# Side-chain changes in an antibody Fv against Vibrio L-threonine 3-dehydrogenase

The site on Vibrio L-threonine 3-dehydrogenase is a largely helical surface where acidic and basic side chains lie among exposed nonpolar ones. A binder has to cover the greasy parts while compensating the charges it strips of water.

Target sequence: MEFTEQDREVLYNLWMSQKAKRHLTQMDMAKRLGVGIVEFSEMIRGKGQLTTSFVTRFFQQLDIEPHTILPSLKRQVSPDNAVVYLQNRIIIDGDIQNVQVDGNQVIIDYCCKVAKLNTSKSTEK

Starting Fv: VH: QVQLQQSGPRLVRPSQTLSLTCAISGDSITSSRIFWSWIRQSPSRGLEWLGRTYYRSVWPNDYAVSVKSRITVNPDTSRNQFTLQLNSVTPEDTALYYCARTEFVVGEGDLGFQYWGQGTLVTVSS VL: QSALTQPASVSGSPGQSITISCTGTSSDPVLLRYASWYQQHPDKAPKVLLYEVSNRLSGVSSRFSGSKSGNTASLTISGLQAEDQADYHCSSRNFSDTYVFGGGTKLTVL

Modelled complex:
Amino acid sequence: MEFTEQDREVLYNLWMSQKAKRHLTQMDMAKRLGVGIVEFSEMIRGKGQLTTSFVTRFFQQLDIEPHTILPSLKRQVSPDNAVVYLQNRIIIDGDIQNVQVDGNQVIIDYCCKVAKLNTSKSTEK
Amino acid sequence: QVQLQQSGPRLVRPSQTLSLTCAISGDSITSSRIFWSWIRQSPSRGLEWLGRTYYRSVWPNDYAVSVKSRITVNPDTSRNQFTLQLNSVTPEDTALYYCARTEFVVGEGDLGFQYWGQGTLVTVSS
Amino acid sequence: QSALTQPASVSGSPGQSITISCTGTSSDPVLLRYASWYQQHPDKAPKVLLYEVSNRLSGVSSRFSGSKSGNTASLTISGLQAEDQADYHCSSRNFSDTYVFGGGTKLTVL
Repeated sequence: MEFTEQDREVLYNLWMSQKAKRHLTQMDMAKRLGVGIVEFSEMIRGKGQLTTSFVTRFFQQLDIEPHTILPSLKRQVSPDNAVVYLQNRIIIDGDIQNVQVDGNQVIIDYCCKVAKLNTSKSTEK
Repeated sequence: QVQLQQSGPRLVRPSQTLSLTCAISGDSITSSRIFWSWIRQSPSRGLEWLGRTYYRSVWPNDYAVSVKSRITVNPDTSRNQFTLQLNSVTPEDTALYYCARTEFVVGEGDLGFQYWGQGTLVTVSS
Repeated sequence: QSALTQPASVSGSPGQSITISCTGTSSDPVLLRYASWYQQHPDKAPKVLLYEVSNRLSGVSSRFSGSKSGNTASLTISGLQAEDQADYHCSSRNFSDTYVFGGGTKLTVL
């Protein structure tokens, strides 16, 4: 089984919350999902096998991202101490004079030639 | 042990609002698997589920069609209790009123109404 | 009100088995899938015996069993005892996500 019993509990609780907010019945949601009422009832109450297709369509109908809600999918996103490596590439229109790192800041001192003196096209940090 | 203690008036005049309170001990009204219901019983209609409230980040309600236009079930988290309000009562609303608790358990399903209040006989009469 | 139909009364002698039926409407295909059974003695609140057709709650005697066939759920009480004399109610959740109760069955132990 791809999804856990913990995922079912979360899914059930989410459904019970959302149906009230949206004034939906189980029949209404089953129709939206393109499943029979018996199949819907068994999926939500823990008797049916949760499939990626059912879960995807369910959250799509509610406009909710399943990765923010379902425990099994949260584990795929990141743990609390996960490290993500990112790169910023910046093009400076001028001659870079100095680059400093100050905590979370990168300070770039640069110069450029000013045509005809007055220009308002300076790039700043 | 979970216990439900009811309170409220036992005589209500026609056209007025019936109000009952159910105080919860041994559990929290915000428990995530729990539903808090009102059920009444009369000789002519037997047991009749009226509605419920429950906490799922918000406070949804579900109400029986027969009373949907007249019923409100409200939580009171500060007092760990919930209330029934039934508007525009008639003598047909005379019944023994219960609050009751159900639980949904993953893999087991809906466990039924395991905990009931002591019951409050409400008479609607002038 | 009742989408669930029970006989008004049943009787049996001590030691026998009896069965109480609960028949749903054909218009609600999920109704009997979630059947529950309650025992109610005079002047007391109902006590749940079975949920989801056949599951006994902890502390309920194994003399109580449940089944479903087609559109009828059944409560069977084996080894009937005097203290089994009570009202019995079936209940379920319909596809509108509300609860319904049967009209109740009075069991007389002879």

All structures and outcomes here are computed, from scoring predicted interfaces, and none is measured. HC and LC mark the binder's heavy and light chains, each numbered sequentially. Every mutant is made from and compared with the reference, the best design so far. The first reference is the starting Fv, which the model cannot place reliably on the target.

1. LC D97G, in CDR-L3, is inferior by the score. It removes a carboxylate and frees the backbone, but neither design docks convincingly, so contacts cannot explain the drop.

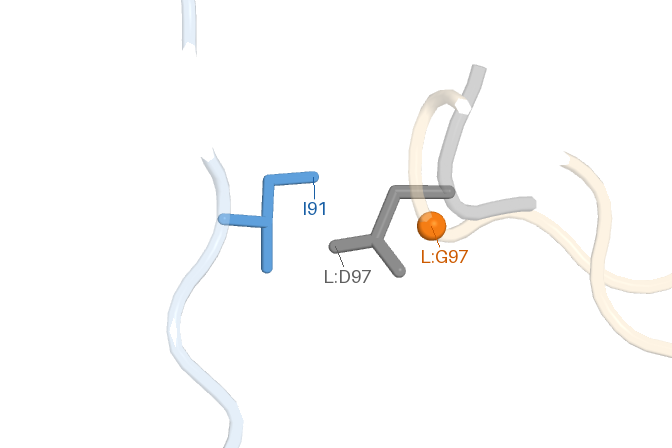
LC D97G near target I91, with the old binder overlaid on the new pose, the old side chain gray, the new residue orange and the target blue. Throughout, dashed lines are the polar contacts of just the one model drawn; the discussion ignores those that don't recur across predictions.

2. HC R33G + LC Y34L + LC N94D comes out behind in the prediction. CDR-H1 loses a positive charge, CDR-L1 loses an aromatic ring and CDR-L3 gains an acid. The pose remains uncertain, and the effects cannot be separated.

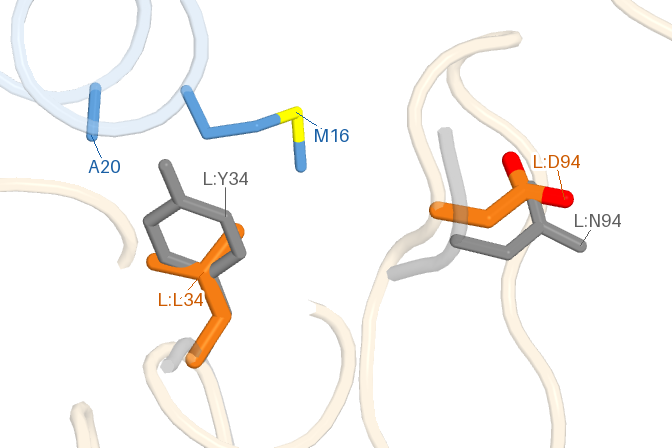
LC Y34L and LC N94D with target M16 and A20, the old binder overlaid on the new pose.

3. With HC R33G alone, predicted affinity also falls. Removing this arginine side chain is therefore unfavorable by itself, although there is still no dependable pose to show why.

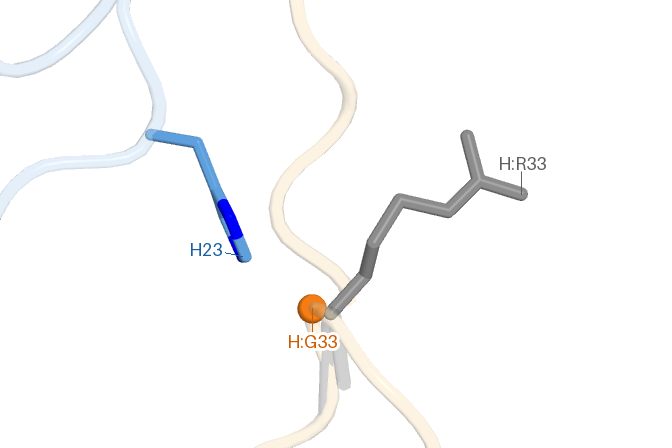
HC R33G with target H23, the old binder overlaid on the new pose.

4. HC R56K + HC F104M + LC F95N is less likely to bind, by the model. CDR-H2 keeps its charge, while CDR-H3 and CDR-L3 each give up a phenyl ring. Docking stays unresolved, and no single change can be blamed.

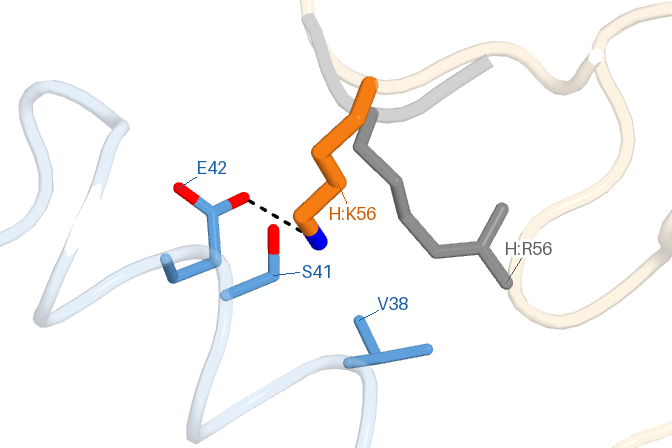
HC R56K with target V38, S41 and E42, the old binder overlaid on the new pose.

5. LC R33N falls behind the reference in the prediction. A short, neutral amide replaces a long cation in CDR-L1, again with no trustworthy interface to interpret.

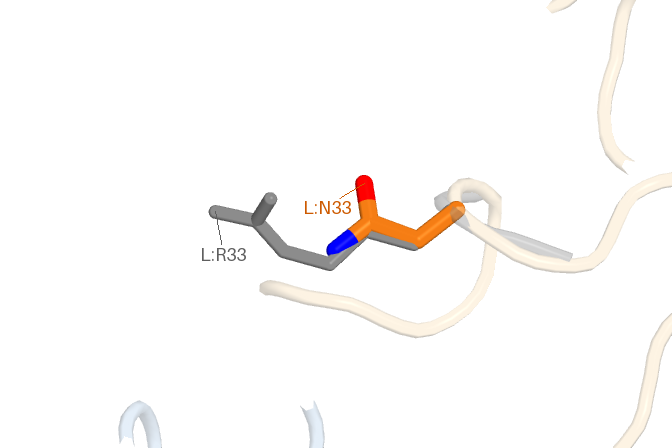
LC R33N, the old binder overlaid on the new pose, with no target residue near enough to draw.

6. LC R93F comes out ahead in the prediction and becomes the reference. The Fv now takes a defined pose, with the new CDR-L3 phenylalanine lying against target R45. An arginine here would plausibly repel that residue, whereas a neutral ring gives it a surface to rest on.

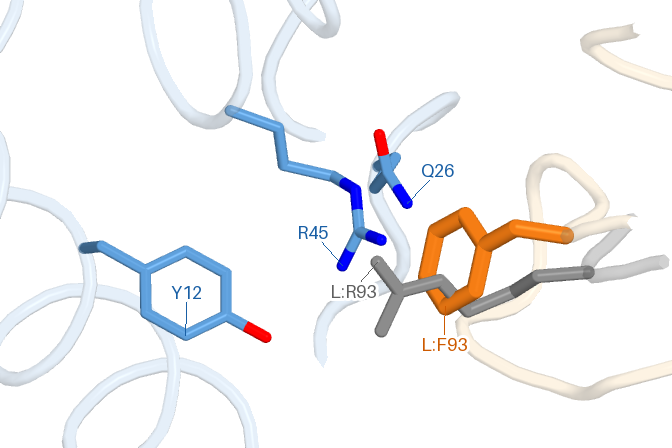
LC R93F with target Y12, Q26 and R45.

7. Predicted affinity falls with HC P60G + HC D110S + LC N94V. In the reference, HC P60 sits against target A20, HC D110 forms a salt bridge with target R45, and LC N94 grazes target Q26. The mutant has no settled pose. Losing the charge pair could contribute, but that change is not isolated.

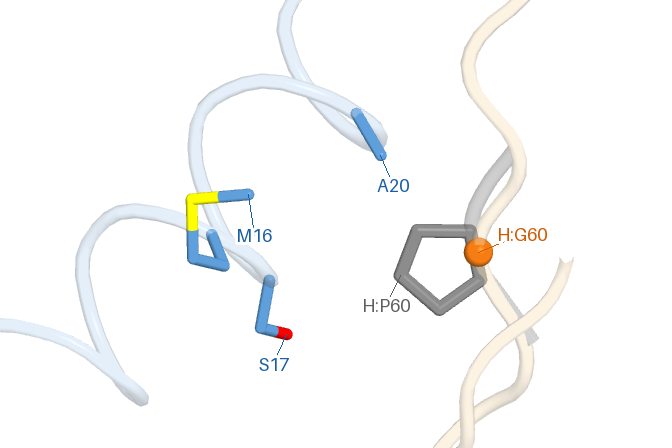
HC P60G with target M16, S17 and A20, the mutant overlaid on the earlier pose.

8. HC F35P + HC R56Q + HC F104Q is far inferior by the score. Beforehand, HC F35 covers target Y12 and M16, HC R56 hydrogen-bonds to target N13 and S17, and HC F104 also leans on target Y12. Afterwards the docking is unreliable, probably because every heavy-chain CDR loses some of its fit to the same helix at once.

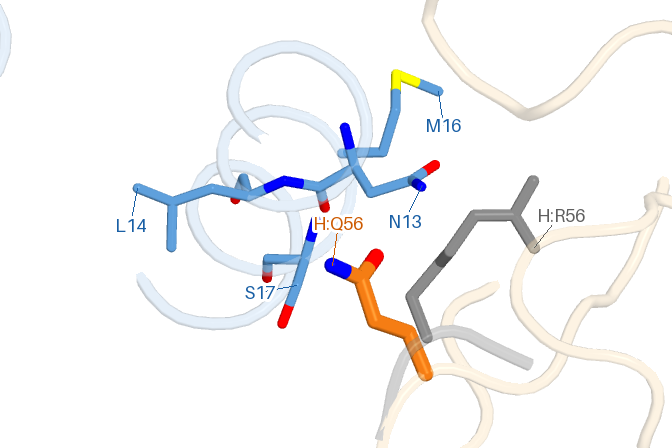
HC R56Q with target N13, L14, M16 and S17, the mutant overlaid on the earlier pose.

9. HC R33T makes binding far less likely, by the model. The CDR-H1 arginine lies along target E9 and forms a salt bridge with it. Threonine has neither the reach nor the charge, and the pose becomes uncertain, suggesting that this ion pair helps anchor the Fv.

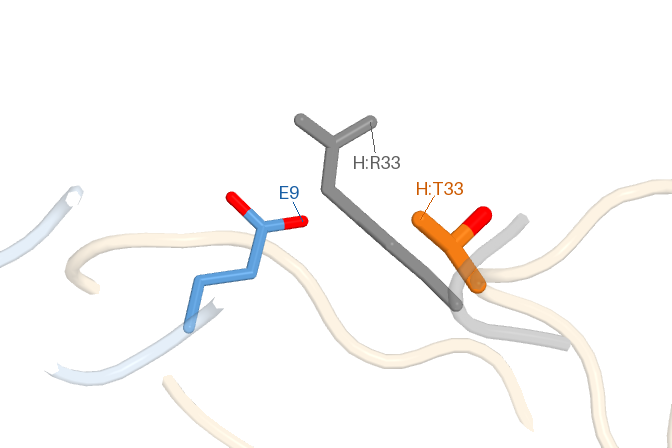
HC R33T with target E9, the mutant overlaid on the earlier pose.

10. With LC V30D, predicted affinity rises sharply, and this mutant becomes the reference. The CDR-L1 valine has no persistent partner, while the aspartate touches target V38. That hardly explains so large a gain, which may owe more to shifts elsewhere. HC V106 moves from target E5 to R8 and Y12, and HC G107 gains a main-chain hydrogen bond with target R45. Meanwhile, HC D110 loses its salt bridge to target R45, and LC R33 leaves target E42.

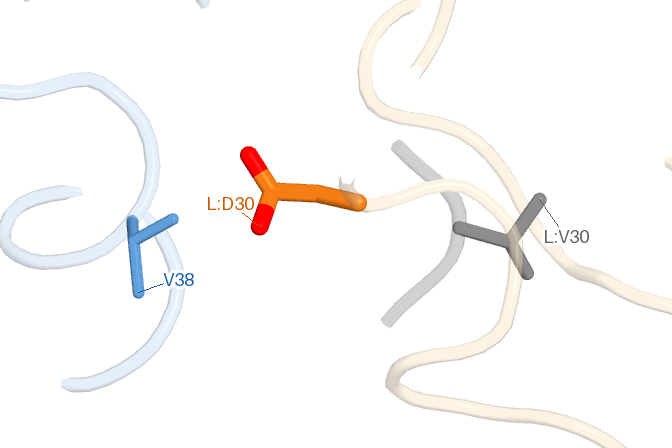
LC V30D with target V38.

11. HC R33Y + LC R33M + LC D97Y comes out far behind in the prediction. In the reference, HC R33 pairs with target E9, LC R33 rests on target V38, and LC D97 pairs with target K19 while hydrogen-bonding to target Q26. The neutral replacements cannot make those salt bridges, a likely reason that the mutant no longer docks convincingly.

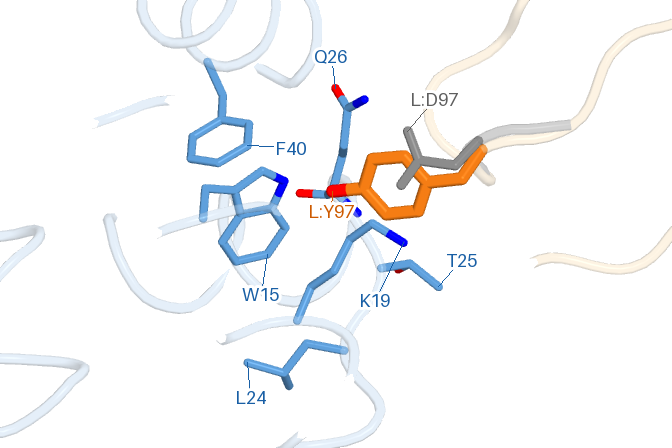
LC D97Y near target W15, K19 and Q26, the mutant overlaid on the earlier pose.

12. HC F104W is inferior by the score. The indole keeps the phenylalanine's contacts with target Y12 and R45, reaches target E9 and hydrogen-bonds to the backbone of target R45. However, HC V106 slips from target Y12 toward E5, and HC G107 loses its main-chain bond. The larger ring seems to gain its contacts at the expense of the rest of CDR-H3.

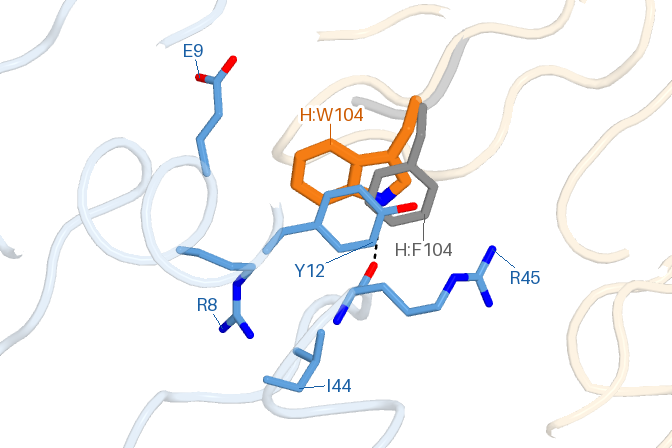
HC F104W near target E9, Y12 and R45, the old binder overlaid on the new pose.

13. HC R56P leaves predicted affinity about level, and the reference stands. Arginine hydrogen-bonds to target N13 and lies against S17, whereas proline sits on target M16 and S17. Among other shifts, HC R33 picks up a hydrogen bond to target N13, which may offset the loss.

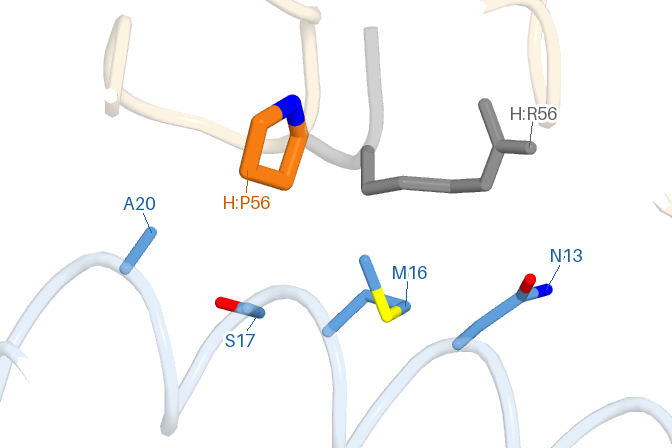
HC R56P with target N13, M16, S17 and A20.

14. For HC F35I + LC D30L + LC Y34E, predicted affinity falls steeply. The reference has HC F35 on target Y12 and M16, LC D30 on target V38, and LC Y34 against target R45 while hydrogen-bonding to target S41 and E42. The mutant cannot be placed reliably. Its glutamate may repel target E42, though losing the rings or the aspartate could matter as much.

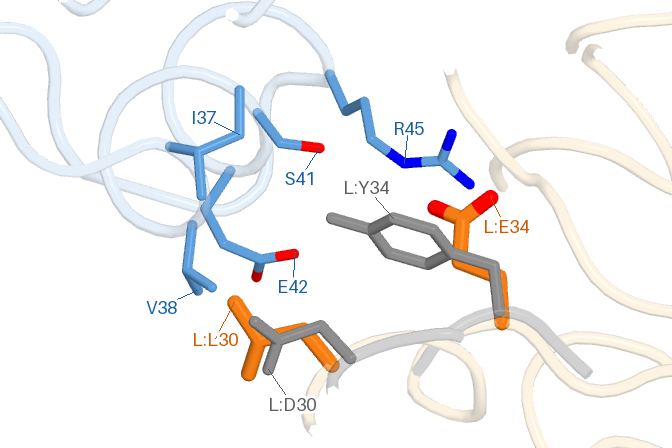
LC Y34E and LC D30L near target V38, S41, E42 and R45, the mutant overlaid on the earlier pose.

15. By the model, LC F95I is less likely to bind. Phenylalanine spans target I37, V38 and S41, while isoleucine reaches only I37, and nearby LC D97 loses its packing against target K19. A broad ring appears to cover this partly nonpolar patch better than a compact, branched side chain.

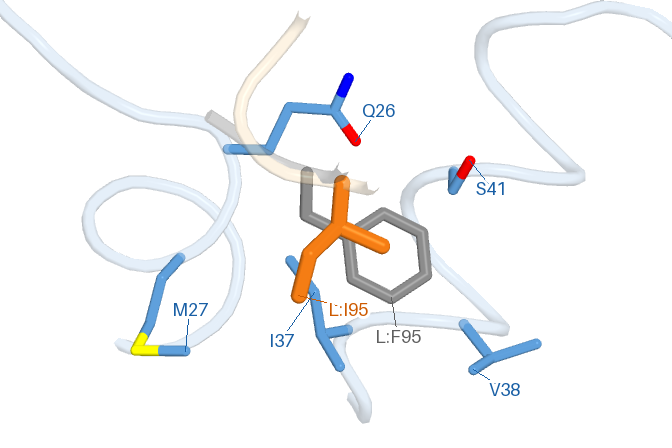
LC F95I with target Q26, M27, I37, V38 and S41.

16. HC G109A is far inferior by the score. The CDR-H3 glycine only brushes target R45, and alanine makes no lasting contact. Despite some gains elsewhere, LC E52 loses its salt bridge to target R45, HC Y54 its hydrogen bond to target K19, and LC R33 its contact with target V38. The loop may need glycine's small size or backbone freedom.

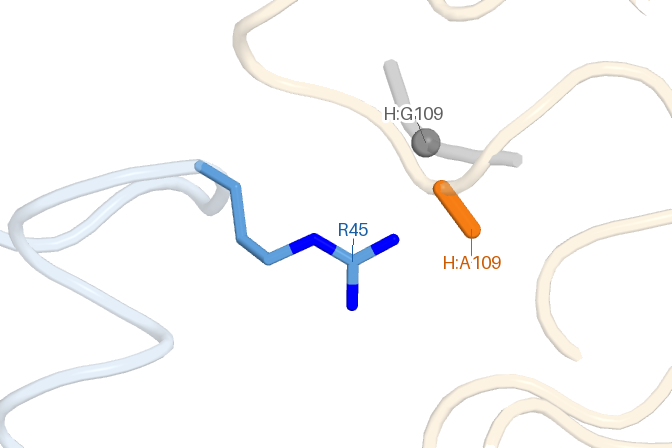
HC G109A with target R45.

17. HC P60G + HC L111P + LC N94D is superior by the score and is carried forward. HC G60 only skims target A20, where proline packed, HC 111 has no stable contact before or after, and LC D94 just reaches target Q26. The benefit may be indirect: LC F95 gains a main-chain hydrogen bond with target M27, and HC R56 adds packing on target M16 and a backbone hydrogen bond to S17, although HC F35 leaves target Y12. No single change can take the credit.

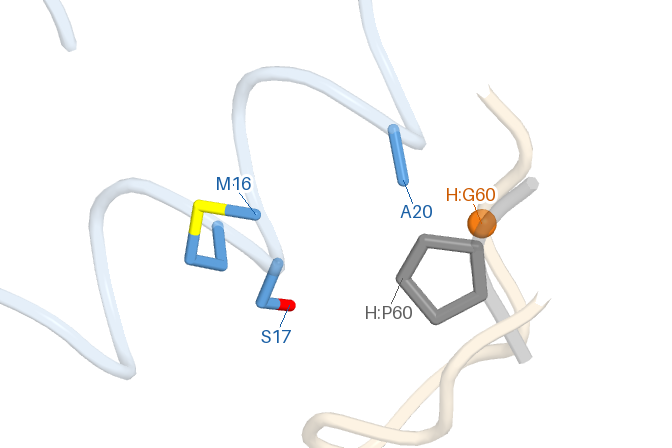
HC P60G with target M16, S17 and A20.

The best design is mutant 17, far ahead of the start in the prediction and with a confidently modelled interface. It carries HC P60G + HC L111P + LC V30D + LC R93F + LC N94D.

Final Fv: VH: QVQLQQSGPRLVRPSQTLSLTCAISGDSITSSRIFWSWIRQSPSRGLEWLGRTYYRSVWGNDYAVSVKSRITVNPDTSRNQFTLQLNSVTPEDTALYYCARTEFVVGEGDPGFQYWGQGTLVTVSS VL: QSALTQPASVSGSPGQSITISCTGTSSDPDLLRYASWYQQHPDKAPKVLLYEVSNRLSGVSSRFSGSKSGNTASLTISGLQAEDQADYHCSSFDFSDTYVFGGGTKLTVL

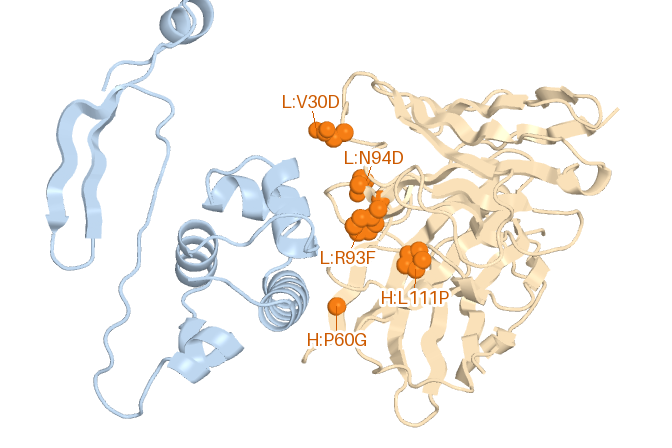
The final complex, with the target pale blue, the binder pale orange and side chains that differ from the start as orange spheres.

Against this target, the predictions favor matched charges: HC R33 opposite target E9, HC D62 and LC D97 opposite target K19, and LC E52 opposite target R45 and K47. Of these, only HC R33 is changed alone in a docked design. They also favor aromatic cover, with HC F35 and HC Y54 on target M16, HC F104 on target Y12 and R45, LC Y34 on target R45, and LC F95 across target I37, V38 and S41.

Positions with little direct contact matter too. The model prefers glycine at HC 109, aspartate over valine at LC 30, and phenylalanine over arginine at LC 93, although that ring has no steady target contact in the final complex. HC 56 tolerates proline as well as arginine. The predictions argue against neutralizing HC R33, adding bulk at HC 104 or HC 109, and trading the ring at LC 95 for a smaller side chain.